# Shaping a minibinder against an NlpC/P60 domain

The starting design is a 63-residue minibinder with two helices joined by a loop, and it has no confidently predicted way of sitting on its target. That target is an NlpC/P60 domain-containing protein, possibly represented here by just one domain.

Target sequence: MKMKNKEFVSKLKNIAENYKTLYVMGCNGAALTNINKEIYIKSDSFNQDPERIKKIKNATSDTYGFDCVSIIKAILWGWEGDNDHIYGGATYLKDGILDVNADTMISQTSPTKDFSNILEGEVVWIKGHIGVYIGDGLVVECSPKFQDKVQITALENIGKKKGYESRKWSMHGKLPYIEY

Starting binder: MSAAEENRAILEQIVARFAEELPIVLENFDPDDEEDQRALRAFLEHYAEDFRAFVEYVRRRRQ

Every structure and binding outcome here comes from computation rather than experiment. Each candidate makes its replacements on the best design so far and is compared with it. Replaced residues always belong to the binder.

## Ile10 to Ala, Glu21 to Ser, Ile24 to Phe

Problem: If the binder carried these three replacements in its first helix, would predicted binding get stronger?

Solution: No, it is predicted to weaken. Neither design settles into a reliable pose, so contacts cannot explain the difference. The starting design stays.

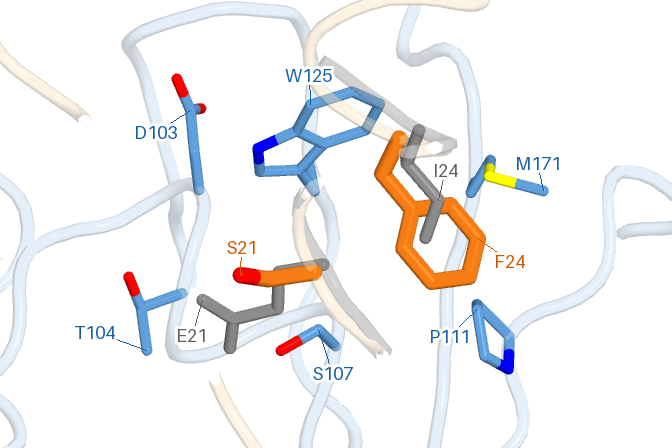
Ile24 to Phe and Glu21 to Ser, with the old binder overlaid on the new pose near the target's Asp103, Trp125 and Met171; old side chains are gray, new ones orange and target residues blue. These views use one predicted model apiece and draw its polar contacts as dashes; the description keeps to bonds found in a majority of the models.

## Arg17 to Glu, Glu21 to Leu, Val25 to Ile

Problem: Is the predicted effect of this first-helix trio enhancing, neutral or detrimental?

Solution: Detrimental. The replacements reverse one charge, remove another and enlarge a hydrophobic side chain, but the placement is still too uncertain to assign blame. None is kept.

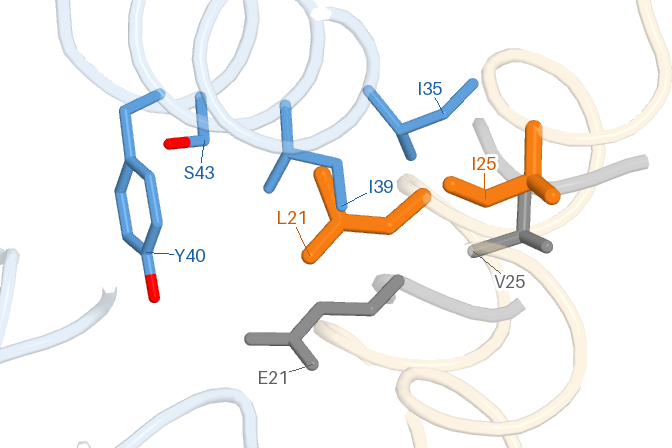
Val25 to Ile and Glu21 to Leu, with the target's Ile35, Ile39, Tyr40 and Ser43.

## Tyr57 to His

Problem: How does Tyr57 to His, in the second helix, fare against the best design so far?

Solution: It fares better in the prediction, and the binder now has a defined pose. His57 only grazes the target's Leu93 and Gly96, too little to explain the gain. This becomes the best design so far.

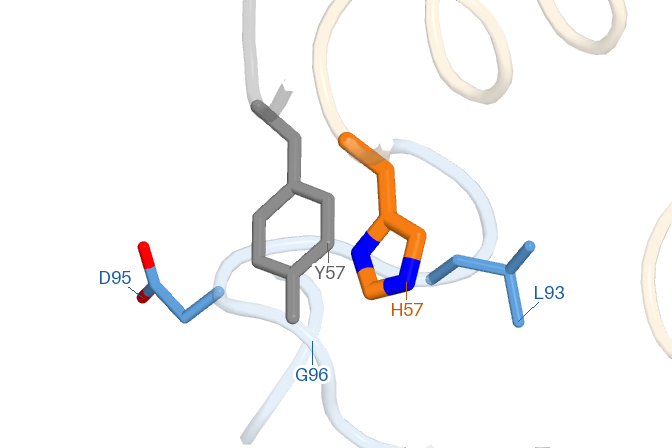
Tyr57 to His, with the target's Leu93, Asp95 and Gly96.

## Glu27 to Gln, His46 to Tyr

Problem: Would Glu27 to Gln with His46 to Tyr hurt the binder's grip?

Solution: Yes, predicted binding weakens sharply and the pose becomes uncertain. Glu27, in the first helix, had a salt bridge to the target's Lys42, which neutral glutamine cannot form. His46, in the second, lay against the target's Ile86 and Tyr87 and hydrogen-bonded to the latter; tyrosine may be too large there. Either could be responsible, and both are dropped.

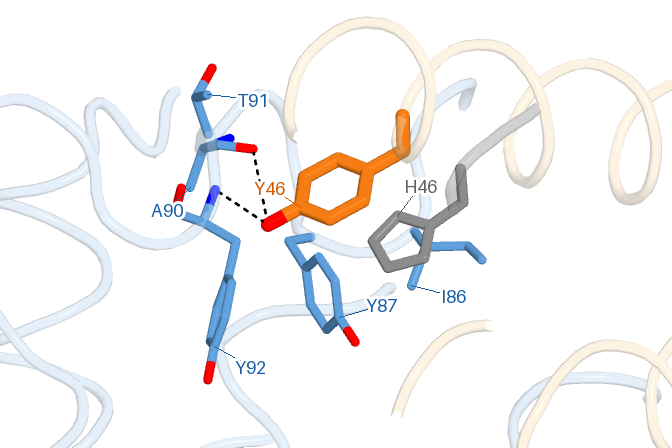
His46 to Tyr, with the target's Ile86, Tyr87 and Ala90.

## Ile14 to Val, Glu20 to Tyr, Phe43 to Val

Problem: Tell me if these three replacements compromise binding.

Solution: Yes, predicted binding suffers, and no dependable pose remains. Ile14, Glu20 and Phe43 rested against the target's Tyr92, Ser43 and Ile39, respectively. Shrinking two hydrophobic side chains may leave gaps, though the new tyrosine could also matter. The candidate is set aside.

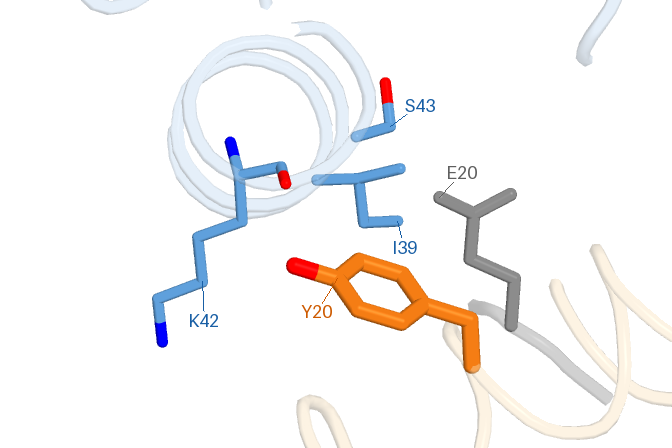
Glu20 to Tyr, with the target's Ile39, Lys42 and Ser43.

## Arg17 to Leu

Problem: If the binder carried Arg17 to Leu, would its binding get stronger?

Solution: No, it is predicted to be much weaker, with no clear pose. Arg17 reached from the first helix to the target's Tyr92. Arginine's long chain and flat, charged tip can lie along an aromatic ring, which short, branched leucine probably cannot imitate. Arg17 stays.

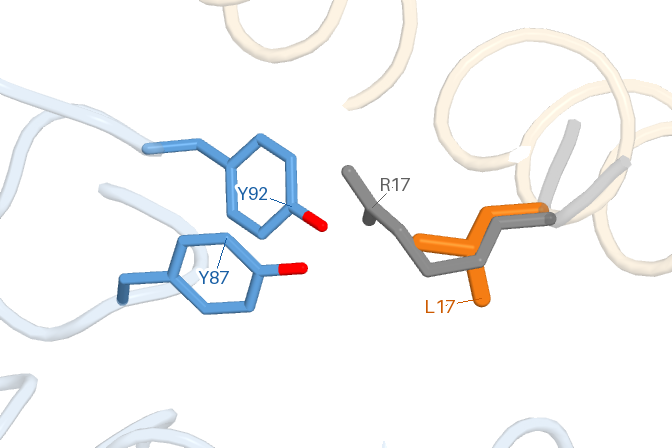
Arg17 to Leu, with the target's Tyr87 and Tyr92.

## Glu20 to Ala, Ala53 to Ser, His57 to Tyr

Problem: Would you classify these replacements as enhancing, neutral or detrimental for predicted affinity?

Solution: Enhancing. Ala20 gives up the contact with the target's Ser43. In the second helix, Ala53 only brushed the target's Thr91 and Tyr92, whereas Ser53 nestles against Tyr92 and hydrogen-bonds to its backbone. The restored Tyr57 covers the target's Leu93, Gly96 and Leu98 more fully than histidine did.

Since removing this tyrosine helped earlier, its value probably depends on the surrounding sequence and pose. All three replacements are carried forward.

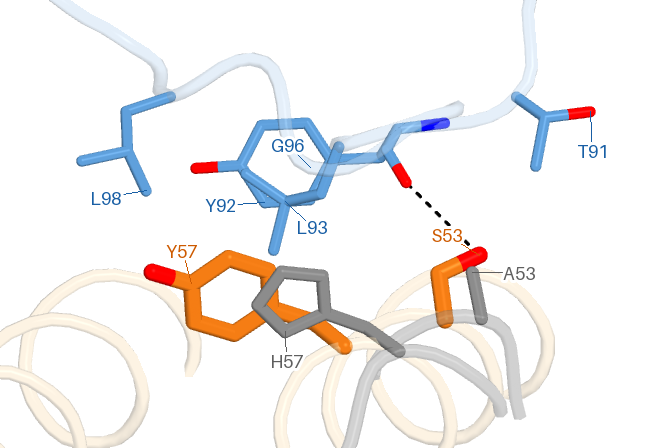
His57 to Tyr and Ala53 to Ser, with the target's Tyr92, Leu93, Gly96 and Leu98.

## Asn28 to Val, Ala39 to Thr

Problem: How does Asn28 to Val with Ala39 to Thr fare?

Solution: Far better, the prediction says. Asn28, late in the first helix, had no lasting contact, while valine presses against the target's Ile35 and Glu38. In the second helix, Thr39 keeps alanine's contact with Ile35 and adds a hydrogen bond to the target's Thr33. Threonine's methyl and hydroxyl seem well matched to this partly greasy, partly polar spot.

The pose also shifts. The binder's Ile10 and Gln13 reach the target's Leu93, and its Glu35 meets Thr33, while the Glu27 salt bridge, the Ser53 hydrogen bond and Tyr57's contact with Leu98 disappear. Both replacements are kept and share the credit.

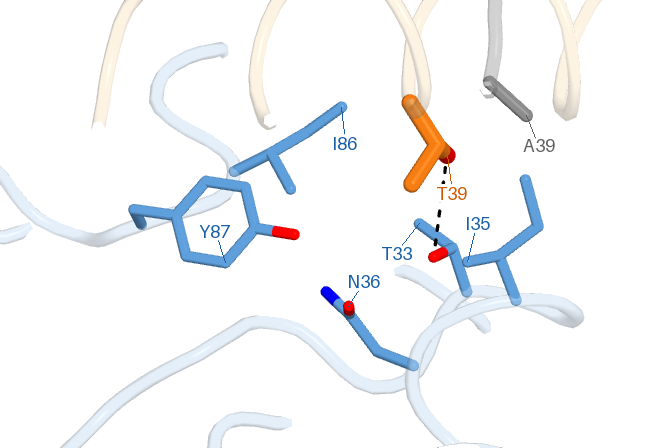
Ala39 to Thr, with the target's Thr33, Ile35 and Asn36.

## Arg61 to Gln

Problem: Would Arg61 to Gln, near the end of the second helix, hurt the binder's grip?

Solution: Yes, it is expected to weaken binding. Neither side chain touches the target consistently. Elsewhere, the Glu27 salt bridge and Ser53 hydrogen bond return, while Gln13 leaves the target's Leu93 and Tyr57 leaves Asp95. These changes offer no clear explanation, and the candidate is not kept.

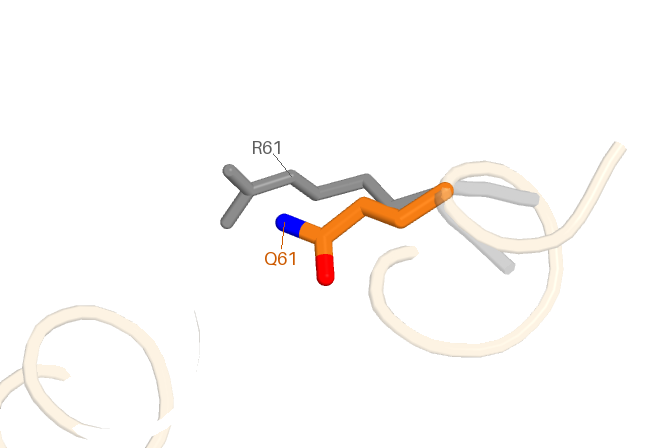
Arg61 to Gln, with the old binder overlaid on the new pose and no target residue near enough to draw.

## Ser2 to Pro, Glu21 to Gln, Ile24 to Val

Problem: Tell me if this set of replacements compromises binding.

Solution: Yes, severely, according to the prediction. Position 2, in the opening loop, remains off the interface. Gln21 still meets the target's Ile39, and Val24 keeps Glu38, Ile39 and Lys42. Farther away, the binder's Ile10 and Gln13 lose Leu93 and its Phe43 loses Tyr87, although other contacts form. The replaced sites do not explain the drop, and the set is discarded.

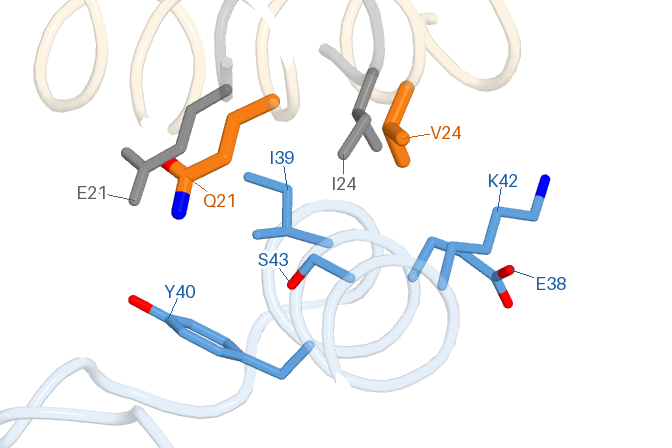
Ile24 to Val and Glu21 to Gln, with the target's Glu38, Ile39 and Lys42.

## Phe29 to Glu, Phe43 to Leu

Problem: If the binder carried Phe29 to Glu and Phe43 to Leu, would binding strengthen?

Solution: No, predicted binding falls steeply and the placement becomes unreliable. Phe29, in the connecting loop, skimmed the target's Ile35, while Phe43, in the second helix, lay against its Ile39 and Tyr87. Losing both rings may disturb the binder's own core as well as the interface. Both phenylalanines stay.

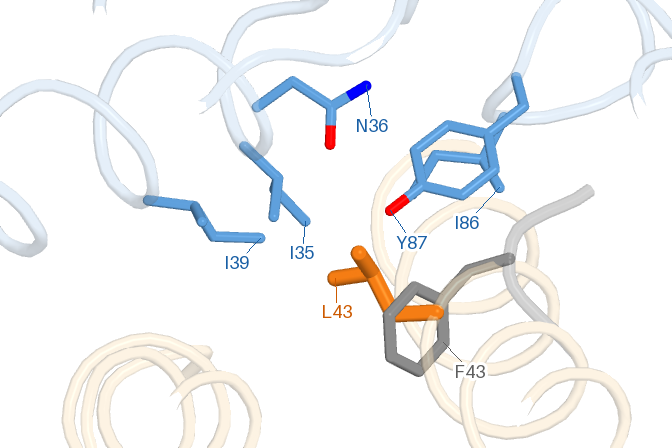
Phe43 to Leu, with the target's Ile35, Ile39 and Tyr87.

## Ala4 to Ser

Problem: Is Ala4 to Ser enhancing, neutral or detrimental for predicted affinity?

Solution: Strongly detrimental. Neither residue holds a contact with the target. The binder's Phe43 loses the target's Ile39 and the Glu27 salt bridge reappears, which hardly accounts for so large a drop. Serine favors helices less than alanine, so it might unsettle the start of the first helix. Ala4 stays.

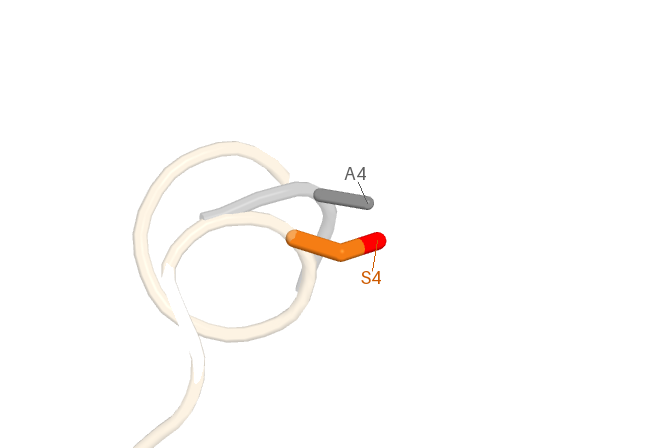
Ala4 to Ser, with no target residue close enough to show.

## Asp50 to Thr, Arg60 to Ala, Arg61 to Gln

Problem: How does this second-helix trio fare against the best design so far?

Solution: It is predicted to fare better. Thr50 stays against the target's Tyr92 but loses aspartate's hydrogen bond to that backbone. Ala60 gives up a salt bridge to the target's Asp95, and position 61 still makes no lasting contact.

The gains appear in the first helix: Ile10 adds the target's Gly96 and Leu98, and Gln13 hydrogen-bonds to the backbone of Asp99. These may outweigh the losses, which include Phe43's contacts with Ile39 and Tyr87. All three replacements are carried forward, even though Arg61 to Gln fared worse alone.

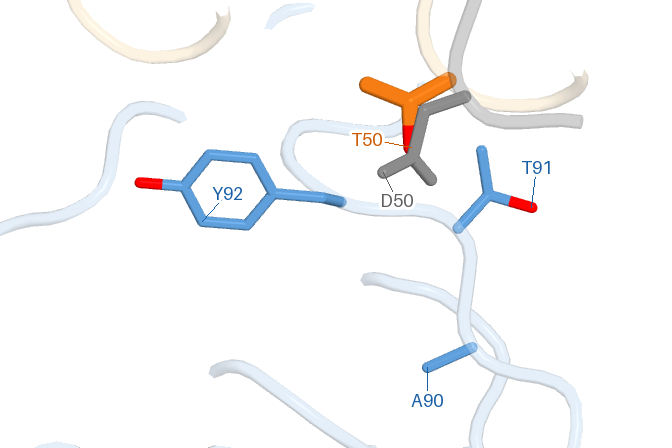
Asp50 to Thr, with the target's Ala90, Thr91 and Tyr92.

## Gln13 to Glu, Ile24 to Val

Problem: Would Gln13 to Glu with Ile24 to Val hurt the binder's grip?

Solution: No, predicted binding holds about steady. Glu13 loses the hydrogen bond to the target's Asp99 and puts a like charge near it, but settles against Tyr92 and Leu93, perhaps in compensation. Ile10 lets go of the target's Gly96. Val24 keeps all of isoleucine's partners, suggesting that it was not the sole cause of the earlier drop. The best design so far is unchanged.

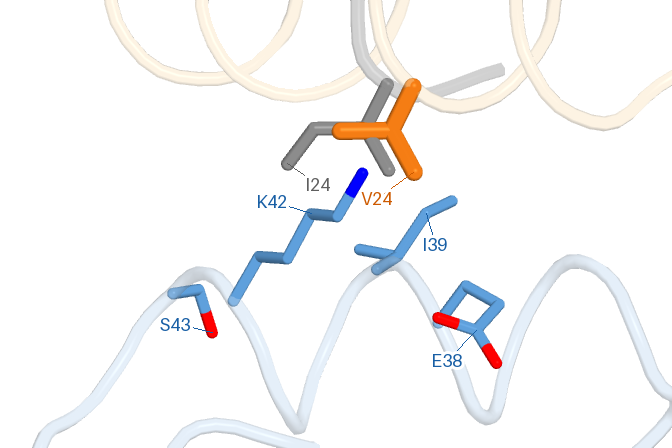
Ile24 to Val, with the target's Glu38, Ile39 and Lys42.

## Ile10 to Thr, Ser53 to Gln

Problem: Tell me if Ile10 to Thr with Ser53 to Gln compromises binding.

Solution: Yes, computed binding is weaker. Ile10 spanned the target's Leu93, Gly96 and Leu98, but smaller, more polar threonine reaches only Leu93. Gln53 sits more firmly against the target's Thr91 and Lys94 than serine did, yet Gln13 loses Asp99 and Glu49 loses Thr91. Reduced hydrophobic coverage is a plausible cause, and neither replacement is kept.

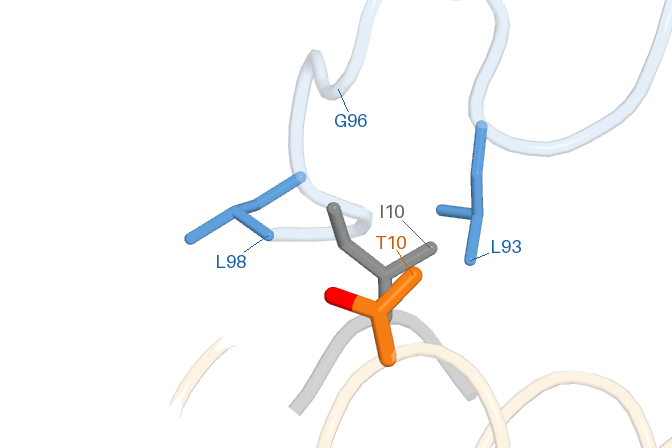
Ile10 to Thr, with the target's Leu93, Gly96 and Leu98.

## Val25 to Asn, Phe29 to Tyr

Problem: With Val25 to Asn and Phe29 to Tyr, would binding get stronger?

Solution: No, it is predicted to weaken greatly. Val25 fitted against the target's Ile35 and Ile39, whereas polar asparagine holds neither, and neighboring Ile24 loses its contacts too. Tyr29 leans more closely on Ile35, and the binder's Glu21 gains hydrogen bonds to the target's Tyr40 and Tyr87, but these apparently cannot replace the hydrophobic fit. The pair is dropped.

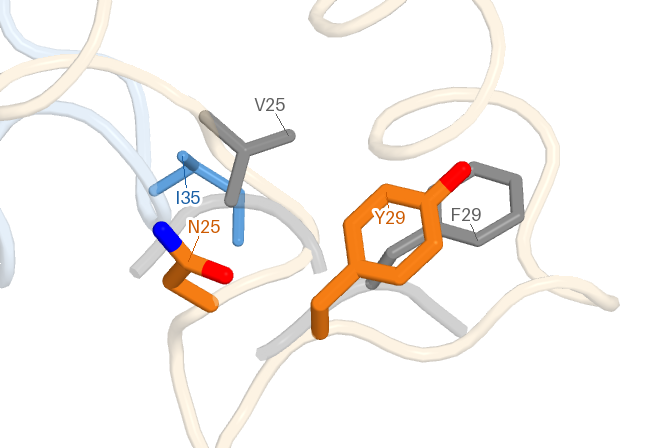
Val25 to Asn and Phe29 to Tyr near the target's Ile35, with the old binder overlaid on the new pose.

## Gln13 to Asn, Thr39 to Met

Problem: Is the predicted effect of Gln13 to Asn with Thr39 to Met enhancing, neutral or detrimental?

Solution: Detrimental, by a wide margin. Asn13, one carbon shorter, loses the target's Asp99 and merely brushes Tyr92. Met39 still touches the target's Thr33, but loses both the hydrogen bond to it and the contact with Ile35. The binder's Ile10 also leaves its patch, though Tyr57 gains Leu98. Both ends of the interface seem to loosen, and neither replacement is kept.

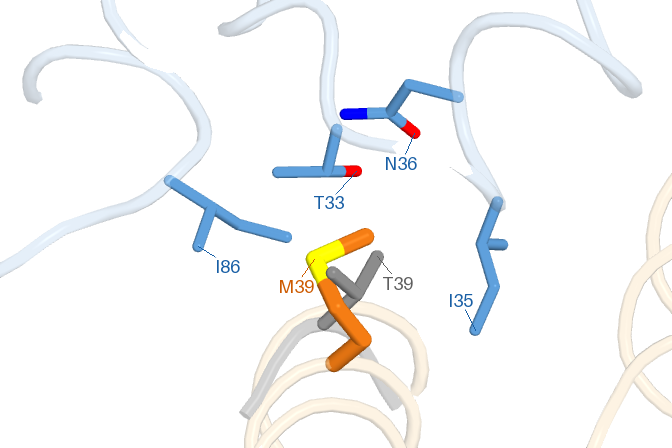
Thr39 to Met, with the target's Thr33, Ile35 and Asn36.

## Gln13 to Ile, Asp36 to Val, His46 to Phe

Problem: How does a candidate with these three replacements fare?

Solution: Far worse in the prediction, with no trustworthy pose. Gln13 and His46 hydrogen-bonded to the target's backbone at Asp99 and Ala90, which the isoleucine and phenylalanine side chains cannot do. Asp36, in the second helix, rested against the target's Ile35. The lost hydrogen bonds may matter, but no single replacement is isolated. The set is discarded.

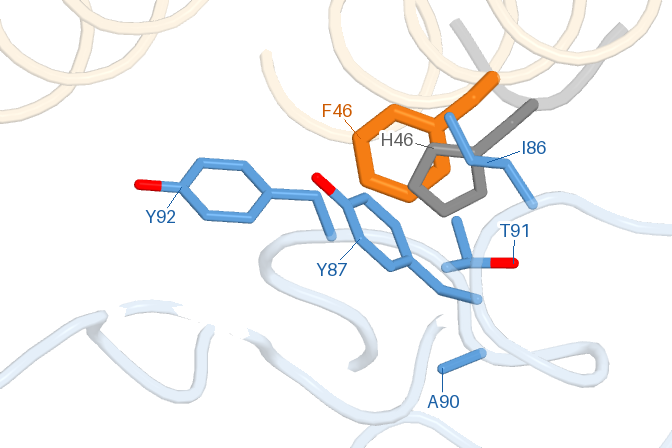
His46 to Phe, with the target's Tyr87, Ala90 and Tyr92.

## What this target wants

The best design overall carries Glu20 to Ala, Asn28 to Val, Ala39 to Thr, Asp50 to Thr, Ala53 to Ser, Arg60 to Ala and Arg61 to Gln, with Tyr57 restored. Its modelled interface is confident, and it is predicted to bind far better than the start.

Final binder: MSAAEENRAILEQIVARFAAELPIVLEVFDPDDEEDQRTLRAFLEHYAETFRSFVEYVRAQRQ

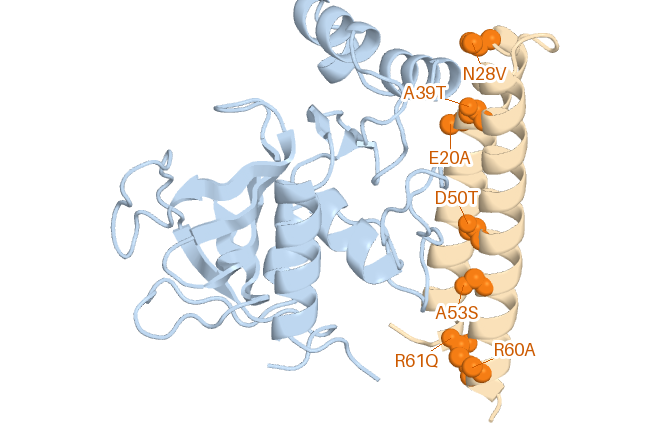
The final complex, with the target pale blue, the binder pale orange and side chains that differ from the start as orange spheres.

The predictions favor hydrophobic side chains over two target patches. The binder's Ile24, Val25 and Val28 cover the helical surface around Ile35 and Ile39, with valine seemingly tolerated at position 24. Its Ala9, Ile10 and Ile14 cover the loop around Leu93 and Leu98, with Tyr57 alongside on Asp95 and Gly96.

They also favor polar side chains of the right reach. The binder's Thr39 hydrogen-bonds to the target's Thr33, while Gln13 and His46 bond to the backbone at Asp99 and Ala90. Arg17 lies along the target's Tyr92, hydrogen-bonds to the Gly26 backbone and forms a salt bridge with Asp99.

The clearest thing to avoid is leucine at binder position 17. Grouped replacements also caution against polar residues at 10 or 25, methionine at 39, smaller side chains at 43 and larger rings at 46. Extra salt bridges or hydrogen bonds do not guarantee stronger predicted binding, and even positions off the interface, such as Ala4, deserve care.